# Mutating a nanobody against a bacterial plasmid maintenance killer protein

The starting design is a nanobody (VHH) that sits across helices and neighbouring loops of its target, a bacterial plasmid maintenance system killer protein. All structures and outcomes here are computed, not measured.

Target sequence: MITGFGSKTDQDIYDGTNSKHSRKLPNELHEKARRLLDQINASPSLDVLRVPPGNQLQKLGGNLKGFWSLRINDQWRIIFRWKENDAHDVDVTDYH

Starting design: DVQLVESGGGLVQAGGSLRLSCAASGFTFSNAYMYWGRQAPGKGREWVSFISPDGGWIAYASSVKGRFTISRDNAKNTLYLQMNNLKPEDTALYYCAKVNRYSYGKKPNSWGQGTQVTVSS

Predicted complex (target, then binder):
């Protein structure tokens, strides 16, 4: 379950709120981003979240050590920390 | 109000089968991620099986994989768990749960009161 977002932008995308914050993500990507956020919120474990192959679940290193990522496209990802059954610091980010 | 009512539990011998049902009301069942969980005496809750709204994404805990089958009937607002080859360690209170979306001040997932499954050796 998601327990926290990194910013208002992420919250507005998740809620489907059209705002200056949510418009930072290109409109054509909002449906896929919400679908992936719904999967993160619903998944009982990382192993289950890995099953959809298009997700490309990856453990990040370097400055983002402790984060996982799911792919939206070549430019955008959702990053998050995972503990037990919960995701926190969930952030839709430009990651190219 | 969300209501989840489990049924189909009982006493069964090891190797036996049971089919659990969960009648759902108070929400749009066809839009909800659903799961079965269980709680054995003196232990914490654990997830057992998970199913997406359209039934296309299903998962099982390793302890029940190959023995249990989750399904849903969105026309009847009902979630099912077919339990085969039951073992004494499957003895628990079984409950269905609705995944809630994150929201400020929102409660955790909604779940029913459960149905008891007791597997004798």
């Amino acid at each position: 379950m998601i327990t926290g977002f990194g910013s208002k932008t992420d919250q507005d995308i998740y809620d489907g709120t059209n705002s200056k914050h949510s418009r930072k993500l290109p409109n054509e990507l909002h449906e896929k981003a919400r679908r992936l956020l719904d999967q993160i919120n619903a998944s009982p474990s990382l192993d289950v979240l890995r099953v959809p192959p298009g997700n490309q679940l990856q453990k990040l290193g370097g400055n983002l050590k402790g984060f996982w990522s799911l792919r939206i496209n070549d430019q955008w990802r959702i990053i998050f920390r995972w503990k037990e059954n919960d995701a926190h610091d969930v952030d839709v980010t430009d990651y190219h | 109000d969300v209501q989840l009512v489990e049924s189909g539990g009982g006493l069964v011998q090891a190797g036996g089968s049971l089919r659990l049902s969960c009648a759902a009301s108070g929400f749009t069942f066809s839009n909800a991620y659903m799961y079965w969980g269980r709680q054995a005496p003196g232990k914490g809750r654990e997830w057992v099986s998970f199913i997406s709204p359209d039934g296309g994404w299903i998962a099982y805990a390793s302890s029940v994989k190959g023995r249990f089958t989750i399904s849903r009937d969105n026309a009847k607002n009902t979630l099912y768990l077919q339990m085969n080859n039951l073992k004494p360690e499957d003895t628990a209170l079984y409950y269905c749960a609705k995944v809630n979306r994150y929201s400020y001040g929102k409660k955790p997932n909604s779940w029913g009161q459960g149905t008891q499954v007791t597997v004798s050796s």

Numbering runs sequentially along each chain, without an antibody scheme. The binder's Y33 (CDR1), F50 (CDR2) and V99 (CDR3) gather around target A42, while its framework W47 and CDR2 residues W57 and A59 cover target V48. CDR3 also reaches the target's D38, N41, Y14 and N-terminal loop.

## Y to S at position 104

Binder Y104, in CDR3, only grazes target Q11. The prediction is essentially unchanged, so the starting design stays. Serine makes no lasting contact, suggesting that the ring adds little.

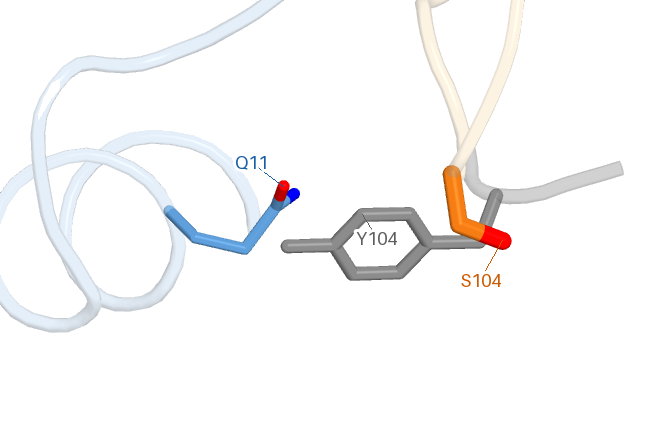
Y to S at position 104 near target Q11, with the old side chain gray, the new one orange and target residues blue. Dashes in these pictures mark polar contacts in a single prediction; the description keeps to bonds found in a majority of the models.

## Y to H at position 33 and Y to G at position 102

Binder Y33 rests on target A42, and Y102 on target I2, T3, F5 and Q11. The variant scores below the start. Histidine still meets A42, but glycine merely brushes target Y14, and binder W57 loses target P52. Removing the Y102 ring is a plausible cause, though the mutations are not separated.

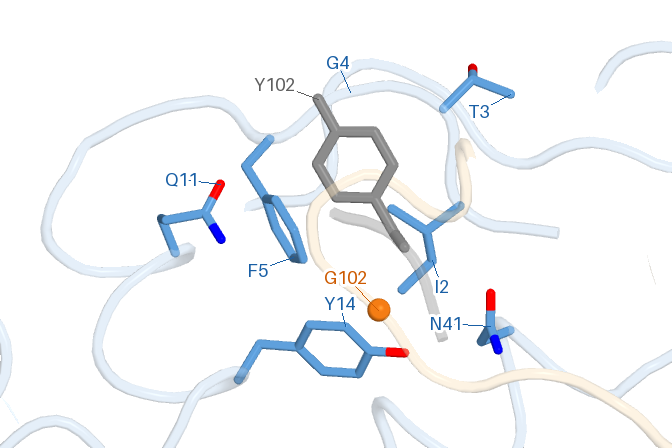
Y to G at position 102 beside target I2, T3, F5 and Q11.

## V to L at position 99 and R to L at position 101

Binder V99 touches target A42. R101, also in CDR3, forms a salt bridge with target D38 and lies against target Y14, hydrogen bonding to its backbone. Computed binding goes down sharply from the start. The binder can no longer be placed reliably, so contacts cannot explain why.

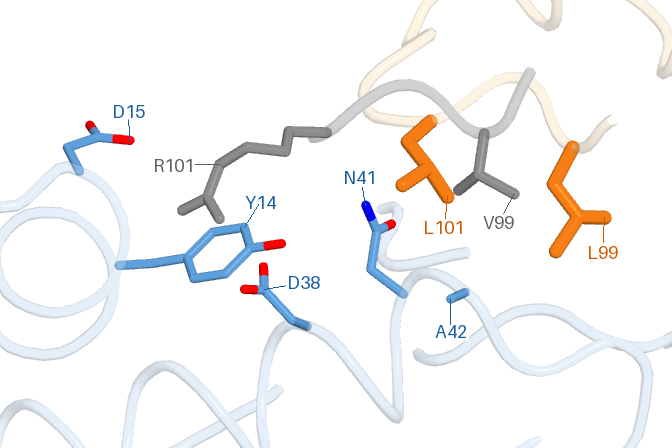
V to L at position 99 and R to L at position 101 near target Y14, D38 and A42.

## F to I at position 50

Binder F50 lies against target A42 and P44. The modelled interface improves, making this the best design so far. Isoleucine keeps only A42, but binder Y33 gains target D38 and Q39, and binder W57 trades target L49 and P52 for a hydrogen bond to the target's V51 backbone. A smaller hydrophobic side chain may let its neighbours settle differently.

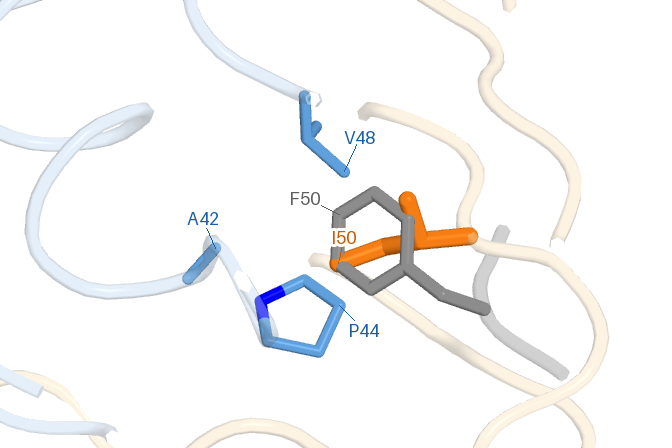
F to I at position 50 beside target A42, P44 and V48.

## Y to R at position 33

Binder Y33 now covers target D38, Q39 and A42. The variant comes out far behind the best design so far in the prediction. No dependable pose emerges, but this helix surface may suit a flat ring better than a long, charged chain, despite the acidic D38.

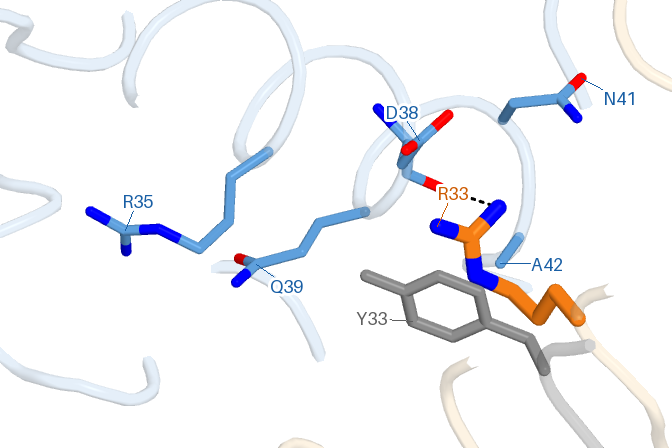
Y to R at position 33 near target D38, Q39 and A42.

## W to R at position 57 and K to R at position 106

Binder W57 contacts target Q39, V48 and the V51 backbone. K106, in CDR3, touches target M1 and pairs with target D86. The predicted effect is strongly negative. Binder R57 hydrogen bonds to Q39 but approaches the target's R35, while binder R106 hardly reaches D86. Charge repulsion, lost packing and the lost salt bridge could all contribute.

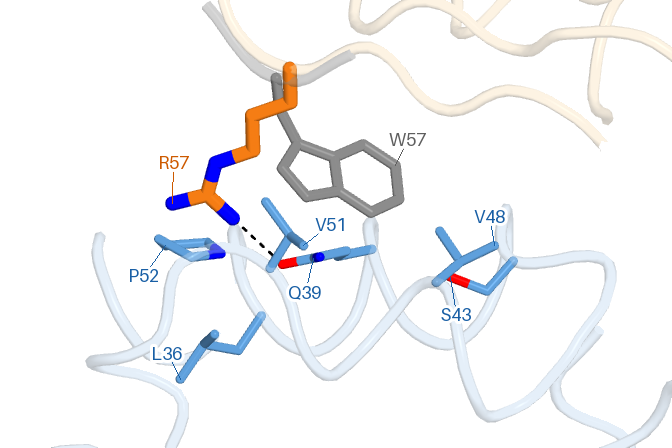
W to R at position 57 among target Q39, V48 and V51.

## R to T at position 101 and K to M at position 106

Binder R101 and K106 form salt bridges with target D38 and D86, respectively. The modelled interface deteriorates. Threonine just brushes target N41, and methionine finds no steady partner, so losing either charge pair may matter.

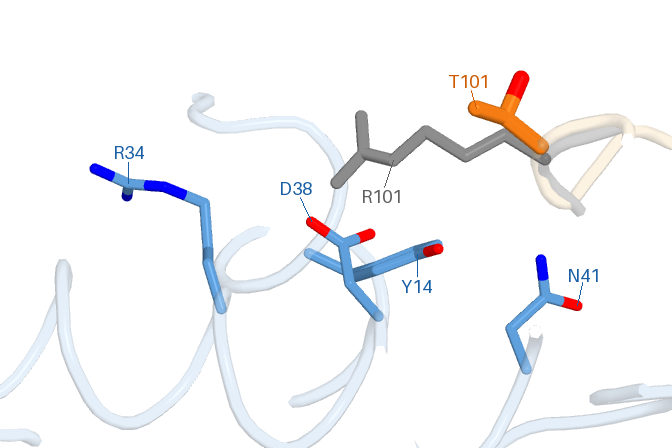
R to T at position 101 near target Y14, D38 and N41.

## R to L at position 101

Binder R101, which links target Y14 and D38, now changes alone. Computed binding goes down. Leucine nestles against target D38, N41 and A42 and makes a backbone hydrogen bond to N41, while binder N100 loses its own. Hydrophobic packing apparently cannot replace arginine's charge and reach.

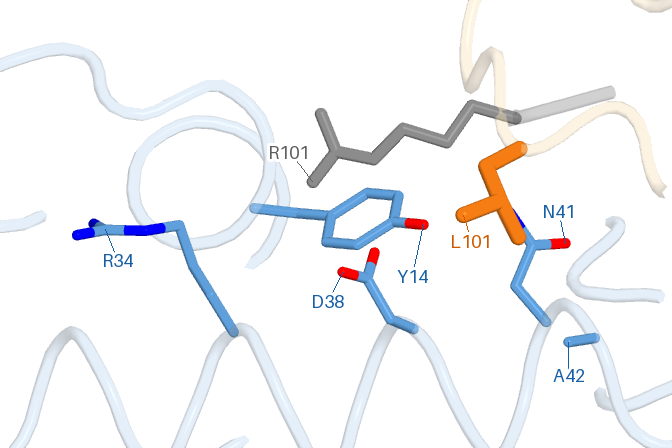
R to L at position 101 near target Y14, D38, N41 and A42.

## Y to S at position 104 and N to L at position 109

In CDR3, Y104 skims target Q11 and N109 skims target M1. This variant scores above the best design so far, and both mutations join I50. Serine has no steady contact, but binder L109 and P108 close on M1, and binder Y102 gains hydrogen bonds with target T3 and Y14. Since serine alone changed little in the starting design, leucine against the nonpolar methionine is the likelier contributor.

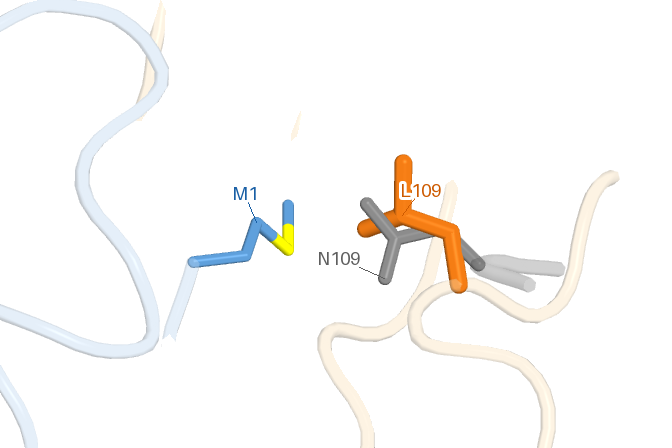
N to L at position 109 beside target M1.

## G to L at position 56

Binder G56, in CDR2, has no stable target contact. The variant scores about level with the best design so far and is not kept. Leucine does not engage the target either.

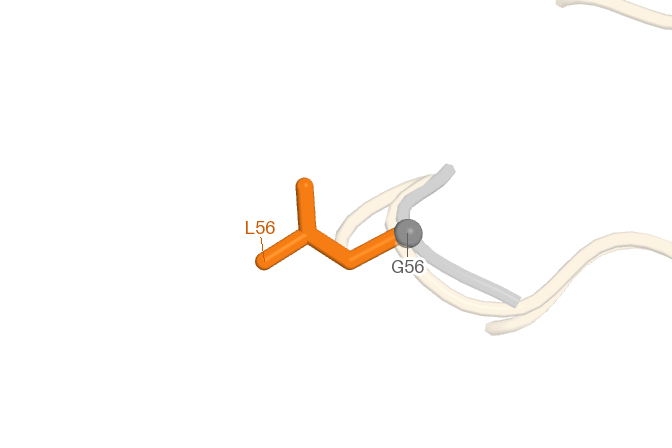
G to L at position 56, with no target residue close enough to draw.

## Y to R at position 102

Binder Y102 now spans target I2, T3, G4, F5 and Y14, hydrogen bonding to the T3 backbone. The predicted effect is negative. Arginine keeps a backbone hydrogen bond to Y14 and bonds to the I2 backbone, but packs only against target M1 and I2, while binder L109 loses M1. The broad ring probably fits this loop better.

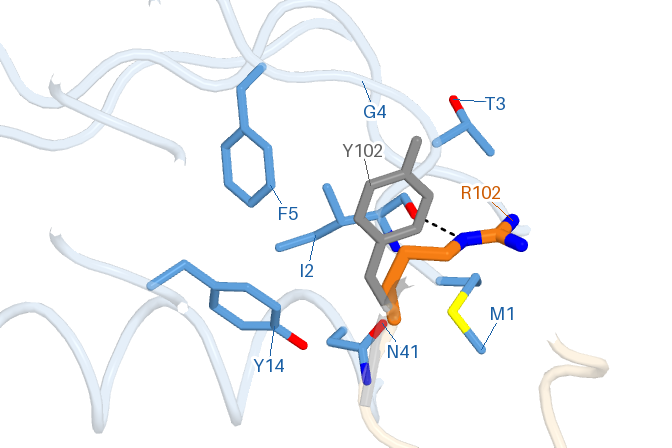
Y to R at position 102 beside target M1 through F5 and Y14.

## Y to R at position 35, G to L at position 56 and K to E at position 106

Binder Y35, in CDR1, touches target P44, whereas G56 and, by now, K106 have no steady partner. The variant comes out ahead in the prediction, and all three mutations carry forward. Binder R35 keeps P44 and adds a hydrogen bond to the target's A42 backbone, while L56 and E106 stay unengaged. That bond may explain the gain, but no variant isolates it.

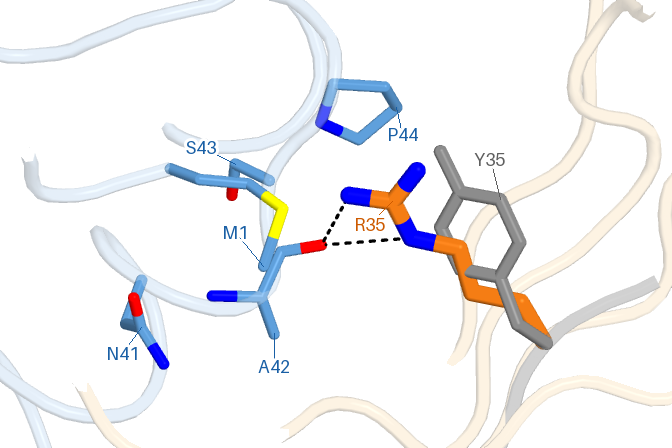
Y to R at position 35 near target A42, S43 and P44.

## R to L at position 35, W to V at position 57 and Y to Q at position 102

Binder R35 meets target A42 and P44, W57 meets target Q39, V48 and V51, and Y102 lines the target's N-terminal loop. The variant scores below the best design so far. Leucine loses contact and valine retains only glancing ones. Glutamine holds target I2, Y14 and N41 but leaves T3 through F5. The smaller side chains probably cover too little, with no single mutation clearly responsible.

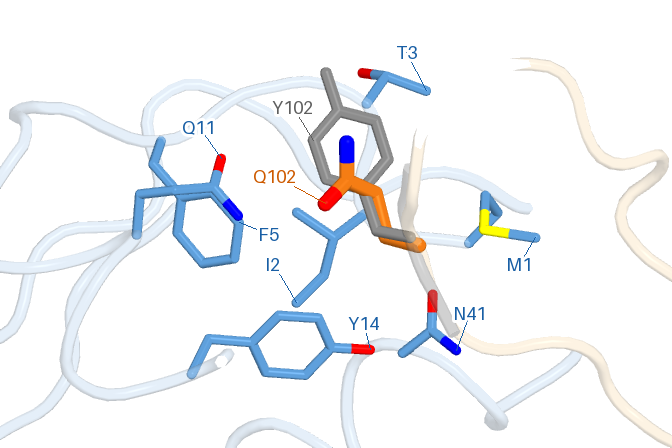
Y to Q at position 102 near target I2, Y14 and N41.

## A to S at position 32

Binder A32, in CDR1, makes no lasting target contact. Computed binding holds about steady, and alanine stays. Serine's hydroxyl likewise finds no partner on the target.

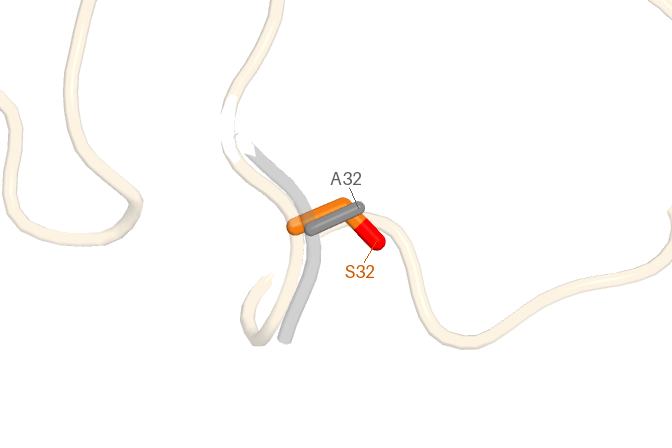
A to S at position 32, with no target residue near enough to show.

## V to W at position 99, Y to R at position 102 and L to V at position 109

Binder V99 rests on target A42, Y102 on the target's N-terminal loop and Y14, and L109 on target M1. The modelled interface deteriorates greatly. Tryptophan touches target N41 and A42, but binder I50 loses A42, arginine keeps only M1, and valine disengages. Crowding near A42 may compound a looser hold on the loop.

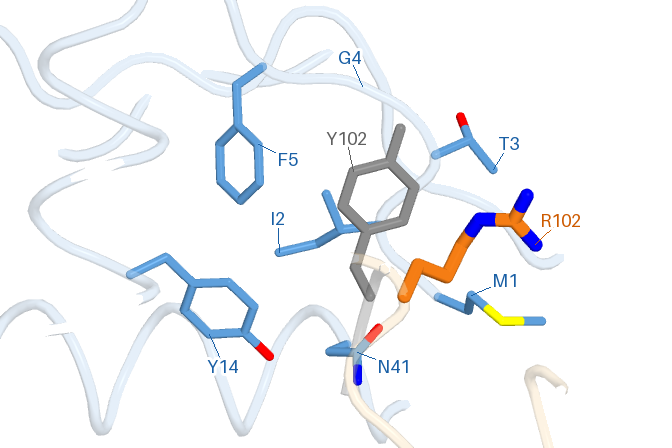
Y to R at position 102 with target M1 through F5, Y14 and N41.

## I to Q at position 50 and A to M at position 59

Binder I50 now contacts target A42 and P44, and A59 contacts target V48. Computed binding goes down steeply. Glutamine hydrogen bonds to the A42 backbone and methionine reaches P44 and V48, yet binder Y102 loses target G4 and binder L109 loses target M1. Added polarity or bulk may shift the binder enough to disturb contacts elsewhere.

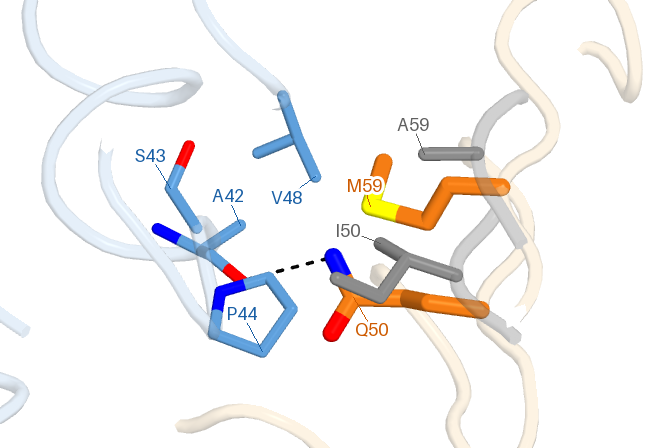
I to Q at position 50 and A to M at position 59 near target A42, P44 and V48.

## Y to F at position 33, N to D at position 100 and Y to R at position 102

Binder Y33 lies on target D38 and A42, N100 bonds through its backbone to target N41, and Y102 covers target I2 through F5 and Y14. The variant comes out far behind in the prediction. Phenylalanine and aspartate preserve the old contacts, while arginine retains just I2 and T3. The arginine was unfavorable alone, but the contacts do not clearly explain this larger drop.

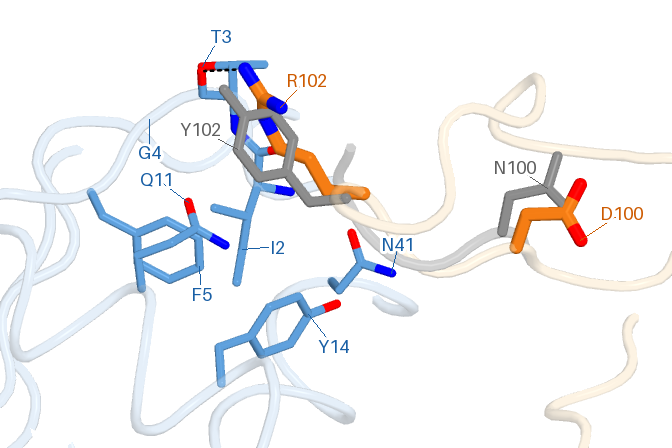
Y to R at position 102 and N to D at position 100 near target I2, T3, Y14 and N41.

## The final design and what this target wants

The best design overall comes from the variant mutated at positions 35, 56 and 106. It carries R35, I50, L56, S104, E106 and L109 and scores far above the start, with a confidently predicted interface.

Final design: DVQLVESGGGLVQAGGSLRLSCAASGFTFSNAYMRWGRQAPGKGREWVSIISPDGLWIAYASSVKGRFTISRDNAKNTLYLQMNNLKPEDTALYYCAKVNRYSSGEKPLSWGQGTQVTVSS

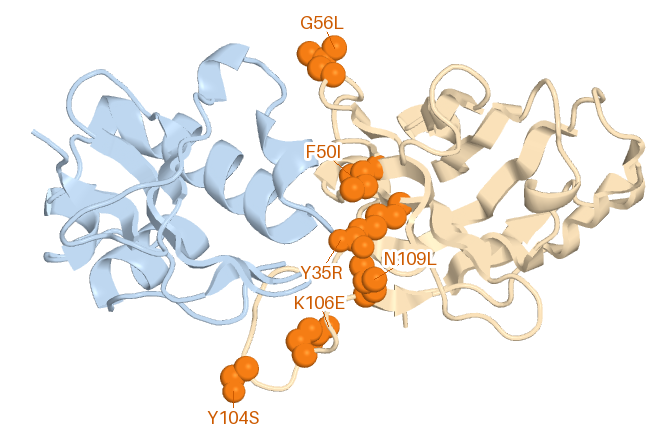
The final complex, with the target pale blue, the binder pale orange and side chains that differ from the start as orange spheres.

Over target A42, P44 and V48, the predictions favor compact nonpolar binder residues (I50, A59, V99) flanked by aromatics (Y33, W47, W57), with binder R35 bonding to the target backbone. In CDR3, they favor R101 for target D38 and Y14, Y102 along the target's N-terminal loop, and a hydrophobic L109 on target M1, while N100 meets target N41 through its backbone. Binder positions 32, 56 and 104 appear tolerant of the changes tried.

The predictions disfavor arginine at binder positions 33 and 102, and leucine at 101. Less certainly, since the evidence comes from combined mutations, they disfavor replacing W57, making position 50 polar, or enlarging positions 59 and 99.